# Nanobody variants against a bacterial HicB antitoxin

A methionine flanked by two isoleucines marks this site on a bacterial HicB family antitoxin, part of a type II toxin-antitoxin system. The three lie on a strand, beside a helix that mixes nonpolar side chains with glutamates and lysines.

Target sequence: MNTPTSLDPNDYEVLIRRRGETDYASYCPQLAIMIKGSAHEEVEEAMKKVVLDHIDSLKSSGSVTTEAH

Starting nanobody: EVQLVESGGGLVQPGGSLRLSCAASGRTSNILSLAWYRQAPGKGRELVAGISWDGRTKYADSVKGRFTISRDNAKNTLYLQMNSLRPEDTAVYYCVAKQVVPPNGLPPVYEIKEYWGQGTLVTVSS

Structure prediction before any mutation:
Amino acid sequence: MNTPTSLDPNDYEVLIRRRGETDYASYCPQLAIMIKGSAHEEVEEAMKKVVLDHIDSLKSSGSVTTEAH
Amino acid sequence: EVQLVESGGGLVQPGGSLRLSCAASGRTSNILSLAWYRQAPGKGRELVAGISWDGRTKYADSVKGRFTISRDNAKNTLYLQMNSLRPEDTAVYYCVAKQVVPPNGLPPVYEIKEYWGQGTLVTVSS
């Protein structure tokens, strides 16, 4: 079981499920995060943002090893 | 959750310009979009302009070419430049954010919620 440490956005899946007429959710298995919302594009874009923020936080915590900071 | 405070409203003559500001504070992470809505007397709230987290913008047809939405991420501030103002632009203008927030209960389930500022009045009158 890998920890969510990839810096490549393509390694993070965004799975969309319709749960009702105006009830959507996105799920990212790698982060184990679910986002509820009212529309397909809404929950999809929200998860993409969350994934990118996660990657940015990894870059911040890992940037002290090799690059000028 | 994010907190929003608008400023820059006032009285201006037709054809004039104003620049609205919206300062974001508190929890400013995971903001999906920022927008300006307005509410004229006796009318409902309507979208004026929006900017998504990736920088894409949208405008109501009635303001295209006259209003420009922008943001300064370093200052956590949203702007609306309003040019060629008309009497029908008279309204209370609200800053609105959509934010991914953890609901009551256990992470990792999150919801998308809207947060509104208090509004700033713009009056366009001779």

All structures and binding effects here are computed, not measured, and may be mistaken. Numbering is sequential along each chain and follows no antibody scheme. Each round mutates the incumbent, meaning the best design so far.

## Round 1: L32W and W53Y

The binder's Leu32, in CDR1, rests on target Ala46 and Lys49, while its Trp53, in CDR2, lies against Lys49 and Leu52. Is the binder with L32W and W53Y weaker or stronger?

Far weaker, the prediction says, so the starting design stays. Trp32 additionally reaches target Glu42 and Glu45, Tyr53 hydrogen-bonds to Glu45, and binder Val100 meets Ala46 and Val50. However, binder Ile112 loses its backbone hydrogen bond to target Lys36. The new fit on the helix may come at the strand's expense.

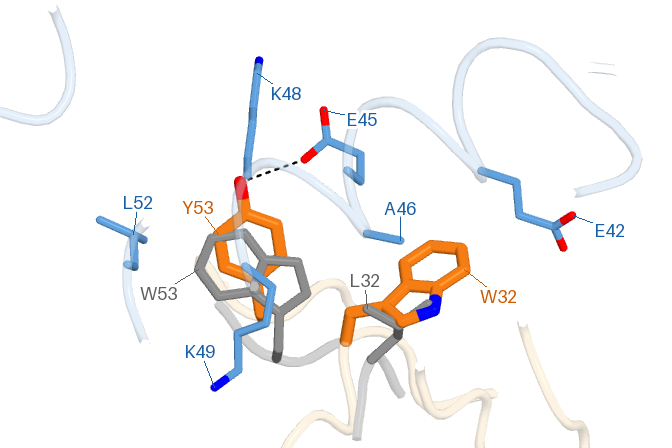
L32W and W53Y near target Glu42, Glu45, Ala46, Lys49 and Leu52, with old side chains gray, new ones orange and target residues blue. Only one of the repeated predictions is pictured each time, with dashes for its possible hydrogen bonds; the text counts only contacts that most of the models share.

## Round 2: W53H and I112Y

Binder Trp53 leans on the helix. Ile112, in CDR3, nestles among target Ile35, Glu42, Val43 and Ala46, its backbone bonded to Lys36. After W53H and I112Y, does the binder attach better?

No, it is predicted to attach far less well, and both mutations are dropped. No reliable pose emerges. Tyrosine may be too large for the space between strand and helix, and histidine offers less surface than tryptophan, but their effects cannot be separated.

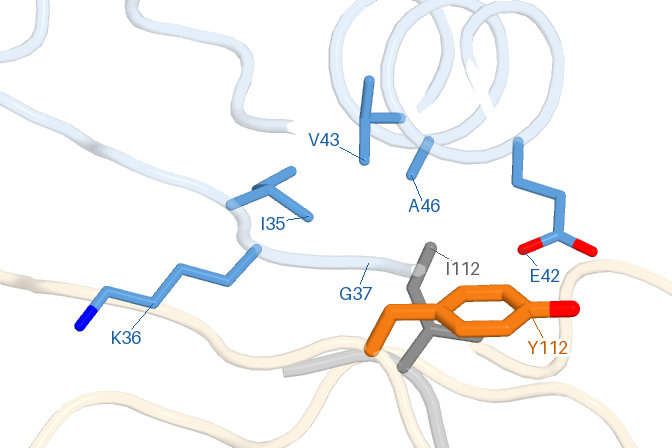
I112Y among target Ile35, Lys36, Gly37, Glu42, Val43 and Ala46.

## Round 3: K98Y

Lys98, in the binder's CDR3, forms a salt bridge with target Glu42. Does K98Y compromise binding relative to the incumbent?

Yes, predicted binding suffers badly, and lysine stays. The tyrosine only grazes Glu42. A neutral ring cannot supply a countercharge to the glutamate, which probably explains the loss.

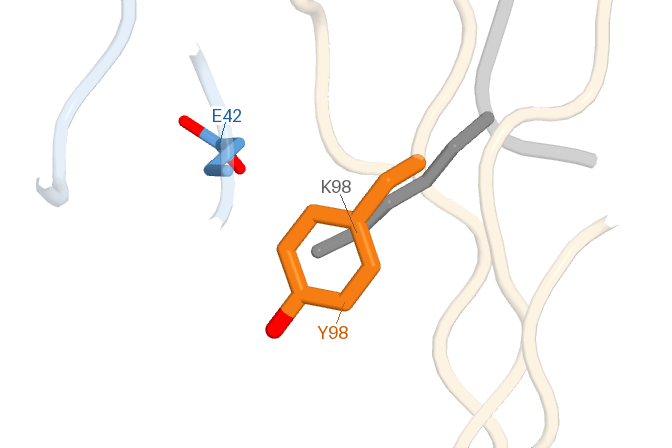
K98Y beside target Glu42.

## Round 4: L32W and Y110G

Binder Leu32 touches target Ala46 and Lys49. Tyr110, in CDR3, covers target Ile33 and Ile35 and makes backbone hydrogen bonds with Met34 and Lys36. Assume L32W and Y110G are introduced: is binding predicted to drop?

Yes, steeply, and the incumbent stands. The model cannot place this binder with confidence. Glycine removes the ring and loosens the backbone that pairs with the strand, a plausible cause, though Trp32 may contribute.

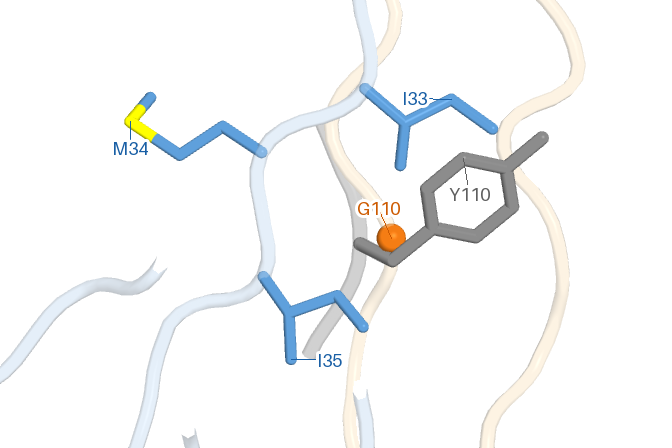
Y110G beside target Ile33, Met34 and Ile35.

## Round 5: W53N and Y110E

The binder's Trp53 covers target Lys49 and Leu52, and its Tyr110 covers Ile33 and Ile35. Do W53N and Y110E make binding weaker or stronger?

Much weaker, as computed, so neither is kept. The bound arrangement is too uncertain to read contacts from. Both mutations replace aromatic rings with polar groups, which likely suit these hydrocarbon surfaces poorly.

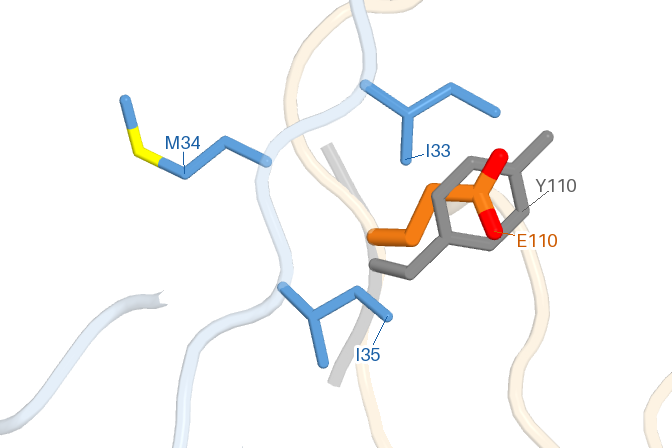
Y110E beside target Ile33, Met34 and Ile35.

## Round 6: P103I and V109F

In the binder's CDR3, Pro103 has no lasting contact with the target, while Val109 touches target Lys36. Can you say whether the binder attaches better after P103I and V109F?

Yes, it is predicted to attach better, and it becomes the incumbent. Ile103 now lies against Lys36, and Phe109 settles on target Met34. Aromatic rings pair well with methionine, and isoleucine can cover a lysine's carbon chain, so either mutation or both could be responsible.

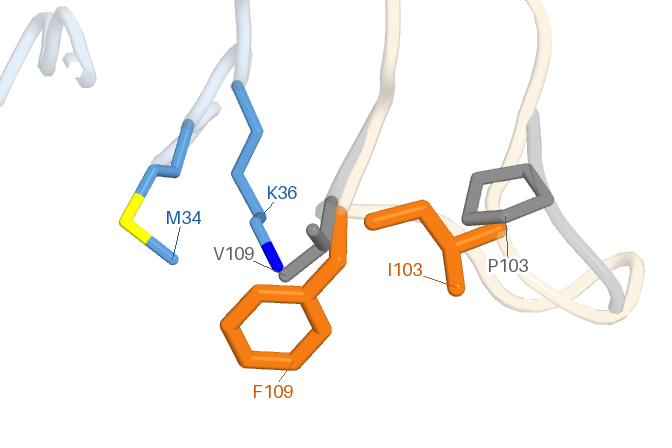
P103I and V109F with target Met34 and Lys36.

## Round 7: K98R

Binder Lys98 pairs its charge with target Glu42. Does K98R compromise binding?

No, it roughly matches the incumbent in the prediction, and lysine is retained. Arginine preserves the salt bridge, although binder Ile112 loses its contact with target Val43 and its backbone bond to Lys36. Set beside K98Y, this suggests that positive charge is what matters here.

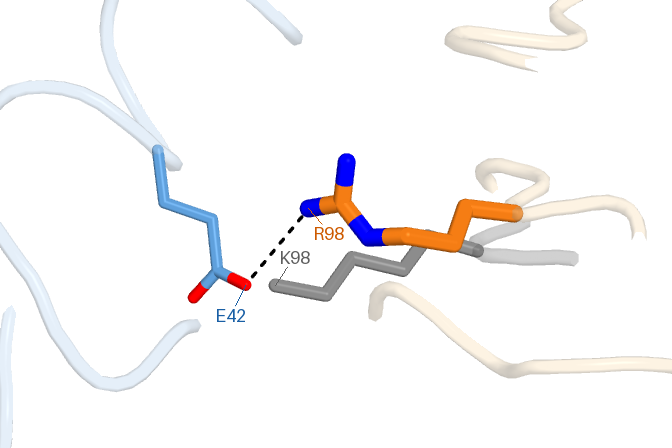
K98R beside target Glu42.

## Round 8: D54S

Asp54, in the binder's CDR2, sits near target Glu45, another negative charge. Suppose D54S is made: is binding predicted to drop?

No, it is predicted to stay about level, and the incumbent is unchanged. Serine removes the like-charge pairing but finds no stable partner. The repulsion may be mild to begin with, perhaps screened by water.

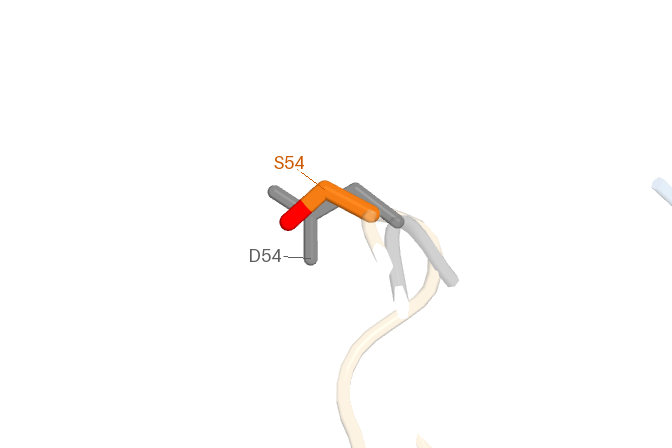
D54S, with no target residue close enough to draw.

## Round 9: P108N

Pro108, in the binder's CDR3, touches target Ile33 and shares a backbone hydrogen bond with Met34. Weaker or stronger with P108N?

Stronger, according to the model, and Asn108 joins the incumbent. The backbone bond persists while the Ile33 contact fades, so the contacts do not explain the gain. Removing proline's ring may let the loop adopt a more comfortable shape.

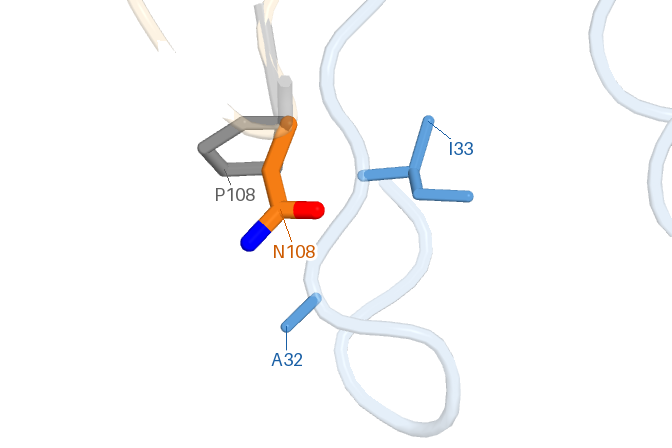
P108N near target Ala32 and Ile33.

## Round 10: L32W

Binder Leu32 still sits on target Ala46 and Lys49. With L32W alone, does the binder attach better than before?

No, it is expected to attach less well, so leucine stays. Tryptophan keeps those contacts and spreads onto target Glu42 and Glu45. Its bulk may crowd the helix or shield the glutamates from water. Touching more of the target need not mean fitting it better.

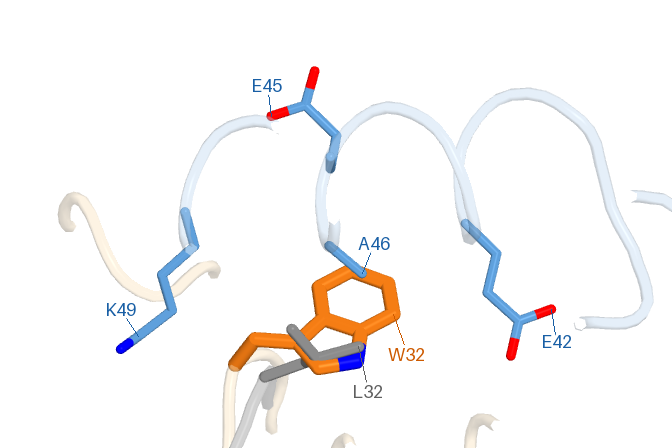
L32W against target Glu42, Glu45, Ala46 and Lys49.

## Round 11: N108W

Binder Asn108 meets the target through a backbone hydrogen bond with Met34. Does N108W compromise binding relative to the incumbent?

Yes, modelled binding weakens, and asparagine is kept. Tryptophan makes the same bond and gains no steady packing for all its size. The cause is not evident in the contacts, but a bulky residue may hamper the loop.

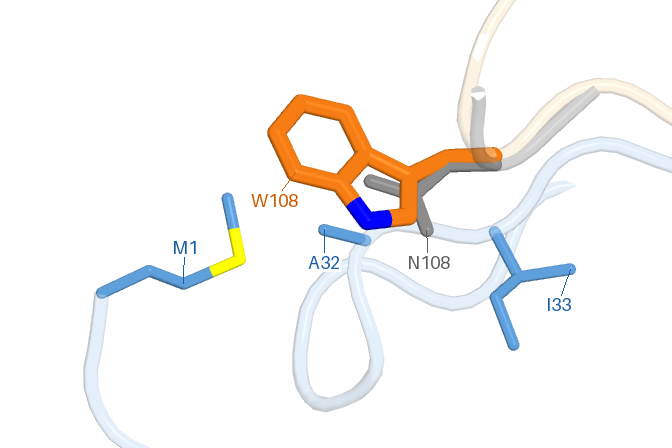
N108W near target Met1, Ala32 and Ile33.

## Round 12: S29T

Ser29, in the binder's CDR1, has no consistent partner on the target. If S29T is introduced, is binding predicted to fall?

No, it is predicted to hold roughly level, and serine remains. Threonine also stays out of steady contact, so its extra methyl group presumably has nothing to cover.

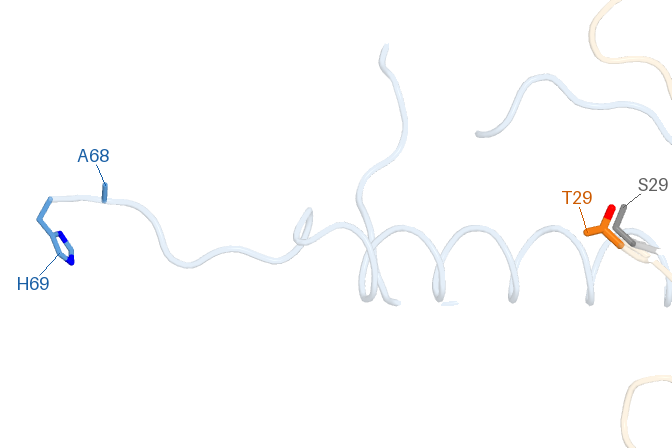
S29T with target Ala68 and His69.

## Round 13: N108I

The main chain of binder Asn108 bonds to that of target Met34. Is the binder with N108I weaker or stronger?

Far weaker in the prediction, so the mutation is discarded. The hydrogen bond survives, leaving no lost contact to blame. Isoleucine branches next to the backbone and may resist a conformation that asparagine adopts easily.

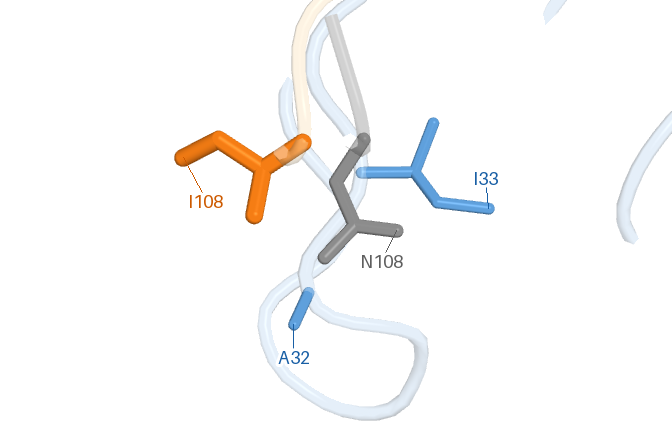
N108I near target Ala32 and Ile33.

## Round 14: Y110F

Binder Tyr110 lies over target Ile33 and Ile35, with backbone bonds to Met34 and Lys36. Would you say the binder attaches better after Y110F?

No, predicted attachment is about as before, and tyrosine stays. Phenylalanine reproduces all of these contacts, suggesting that the ring and backbone do the work and the hydroxyl is dispensable.

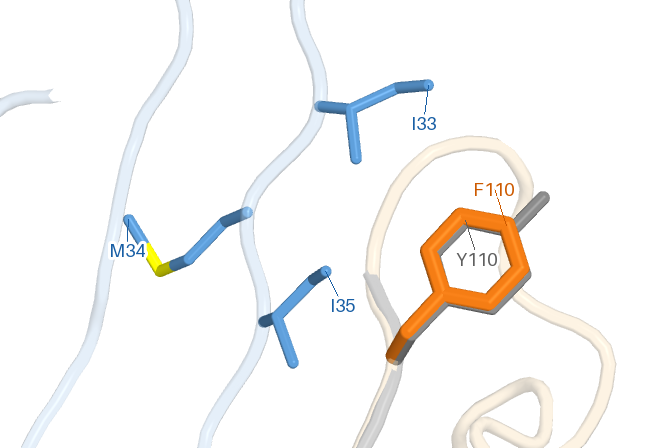
Y110F beside target Ile33, Met34 and Ile35.

## Round 15: I31L

Ile31, in the binder's CDR1, just brushes target Lys49. Does I31L compromise binding?

No, computed binding is on a par with the incumbent, which remains in place. Leucine skims Lys49 just as lightly, so side-chain branching probably matters little at this rim of the interface.

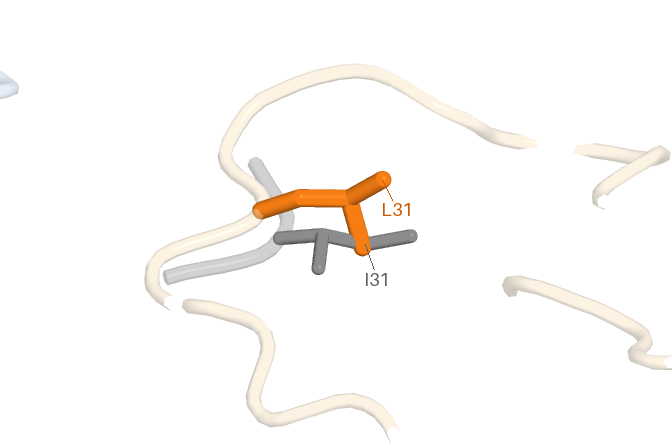
I31L, with no target residue near enough to be shown.

## Round 16: N30G and N108G

The binder's Asn30, in CDR1, touches target His69, and its Asn108 bonds to the Met34 backbone. Assume N30G and N108G are made together: is binding predicted to drop?

No, it is predicted to stay about level, and neither is carried forward. Gly30 lets go of His69, while Gly108 keeps the backbone bond. Glycine and asparagine both tolerate unusual backbone angles, which fits a conformational role for position 108, although the two mutations could be offsetting each other.

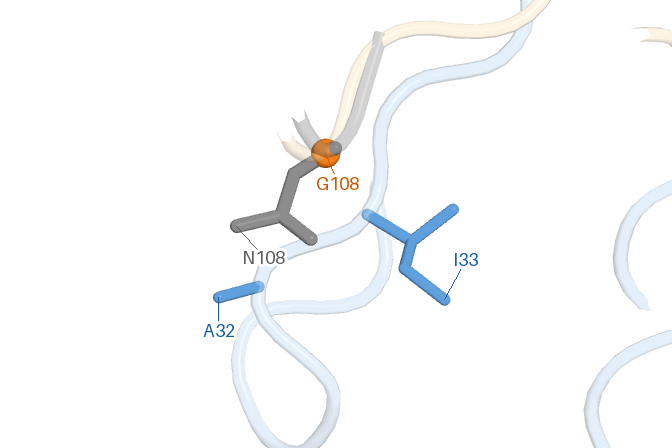
N108G near target Ala32 and Ile33.

## Round 17: S29D

Binder Ser29 makes no sustained contact with the target. Does S29D leave binding weaker or stronger?

Neither: the prediction is much the same, and the incumbent holds. Aspartate finds no regular partner either. As with threonine, the position seems too peripheral for the change to register.

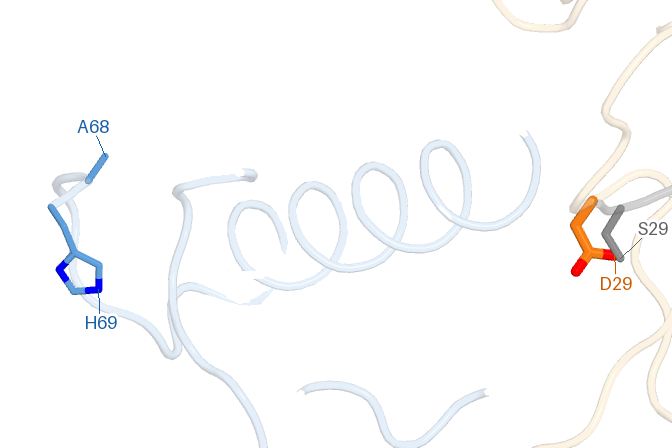
S29D with target Ala68 and His69.

## Round 18: V100I

Val100, in the binder's CDR3, touches target Ile35 in the incumbent. After V100I, does the binder attach better than before?

Yes, it is predicted to attach better, and the mutation is kept. Ile100 contacts target Ala46 instead, and binder Leu32 gains a contact with Glu45. Alanine's small side chain probably leaves room on the helix that the extra carbon fills.

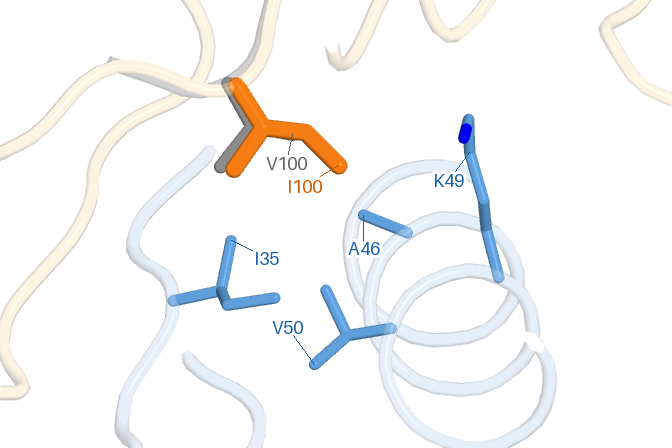
V100I among target Ile35, Ala46, Lys49 and Val50.

## The design with V100I, P103I, P108N and V109F

The best design overall carries these four mutations. It is predicted to bind far better than the start, and its interface is modelled with confidence.

Final sequence: EVQLVESGGGLVQPGGSLRLSCAASGRTSNILSLAWYRQAPGKGRELVAGISWDGRTKYADSVKGRFTISRDNAKNTLYLQMNSLRPEDTAVYYCVAKQIVPINGLPNFYEIKEYWGQGTLVTVSS

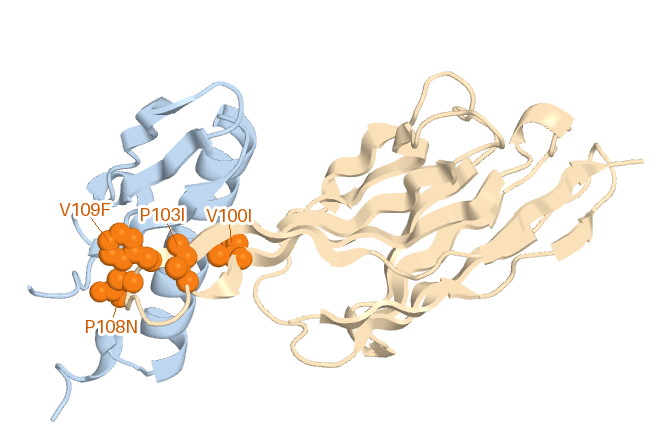
The whole final complex, with the target pale blue, the binder pale orange and side chains that differ from the start as orange spheres.

## What this target wants from a binder

Along the target's strand, the predictions favor backbone pairing, from binder positions 108, 110 and 112 to target Met34 and Lys36, together with nonpolar cover. Tyrosine or phenylalanine at 110 lies over target Ile33 and Ile35, and binder Ile112 spans strand and helix. Binder Phe109 rests on Met34, though its benefit is seen only together with Ile103. At 108, asparagine is favored and glycine appears tolerated.

On the helix, the predictions favor moderate aliphatic side chains, binder Leu32 and Ile100, around target Ala46, and lysine or arginine at 98 opposite target Glu42. In the final model, binder Trp53 also covers target Lys48, Lys49 and Leu52, and binder Arg56 forms a salt bridge with Glu45. The changes tried at binder positions 29, 31 and 54 make little predicted difference.

The predictions argue against tryptophan at binder position 32, proline, tryptophan or isoleucine at 108, and giving up the charge at 98. Replacing Trp53, removing the ring at 110 and enlarging Ile112 also look risky, although each is tested only alongside another mutation.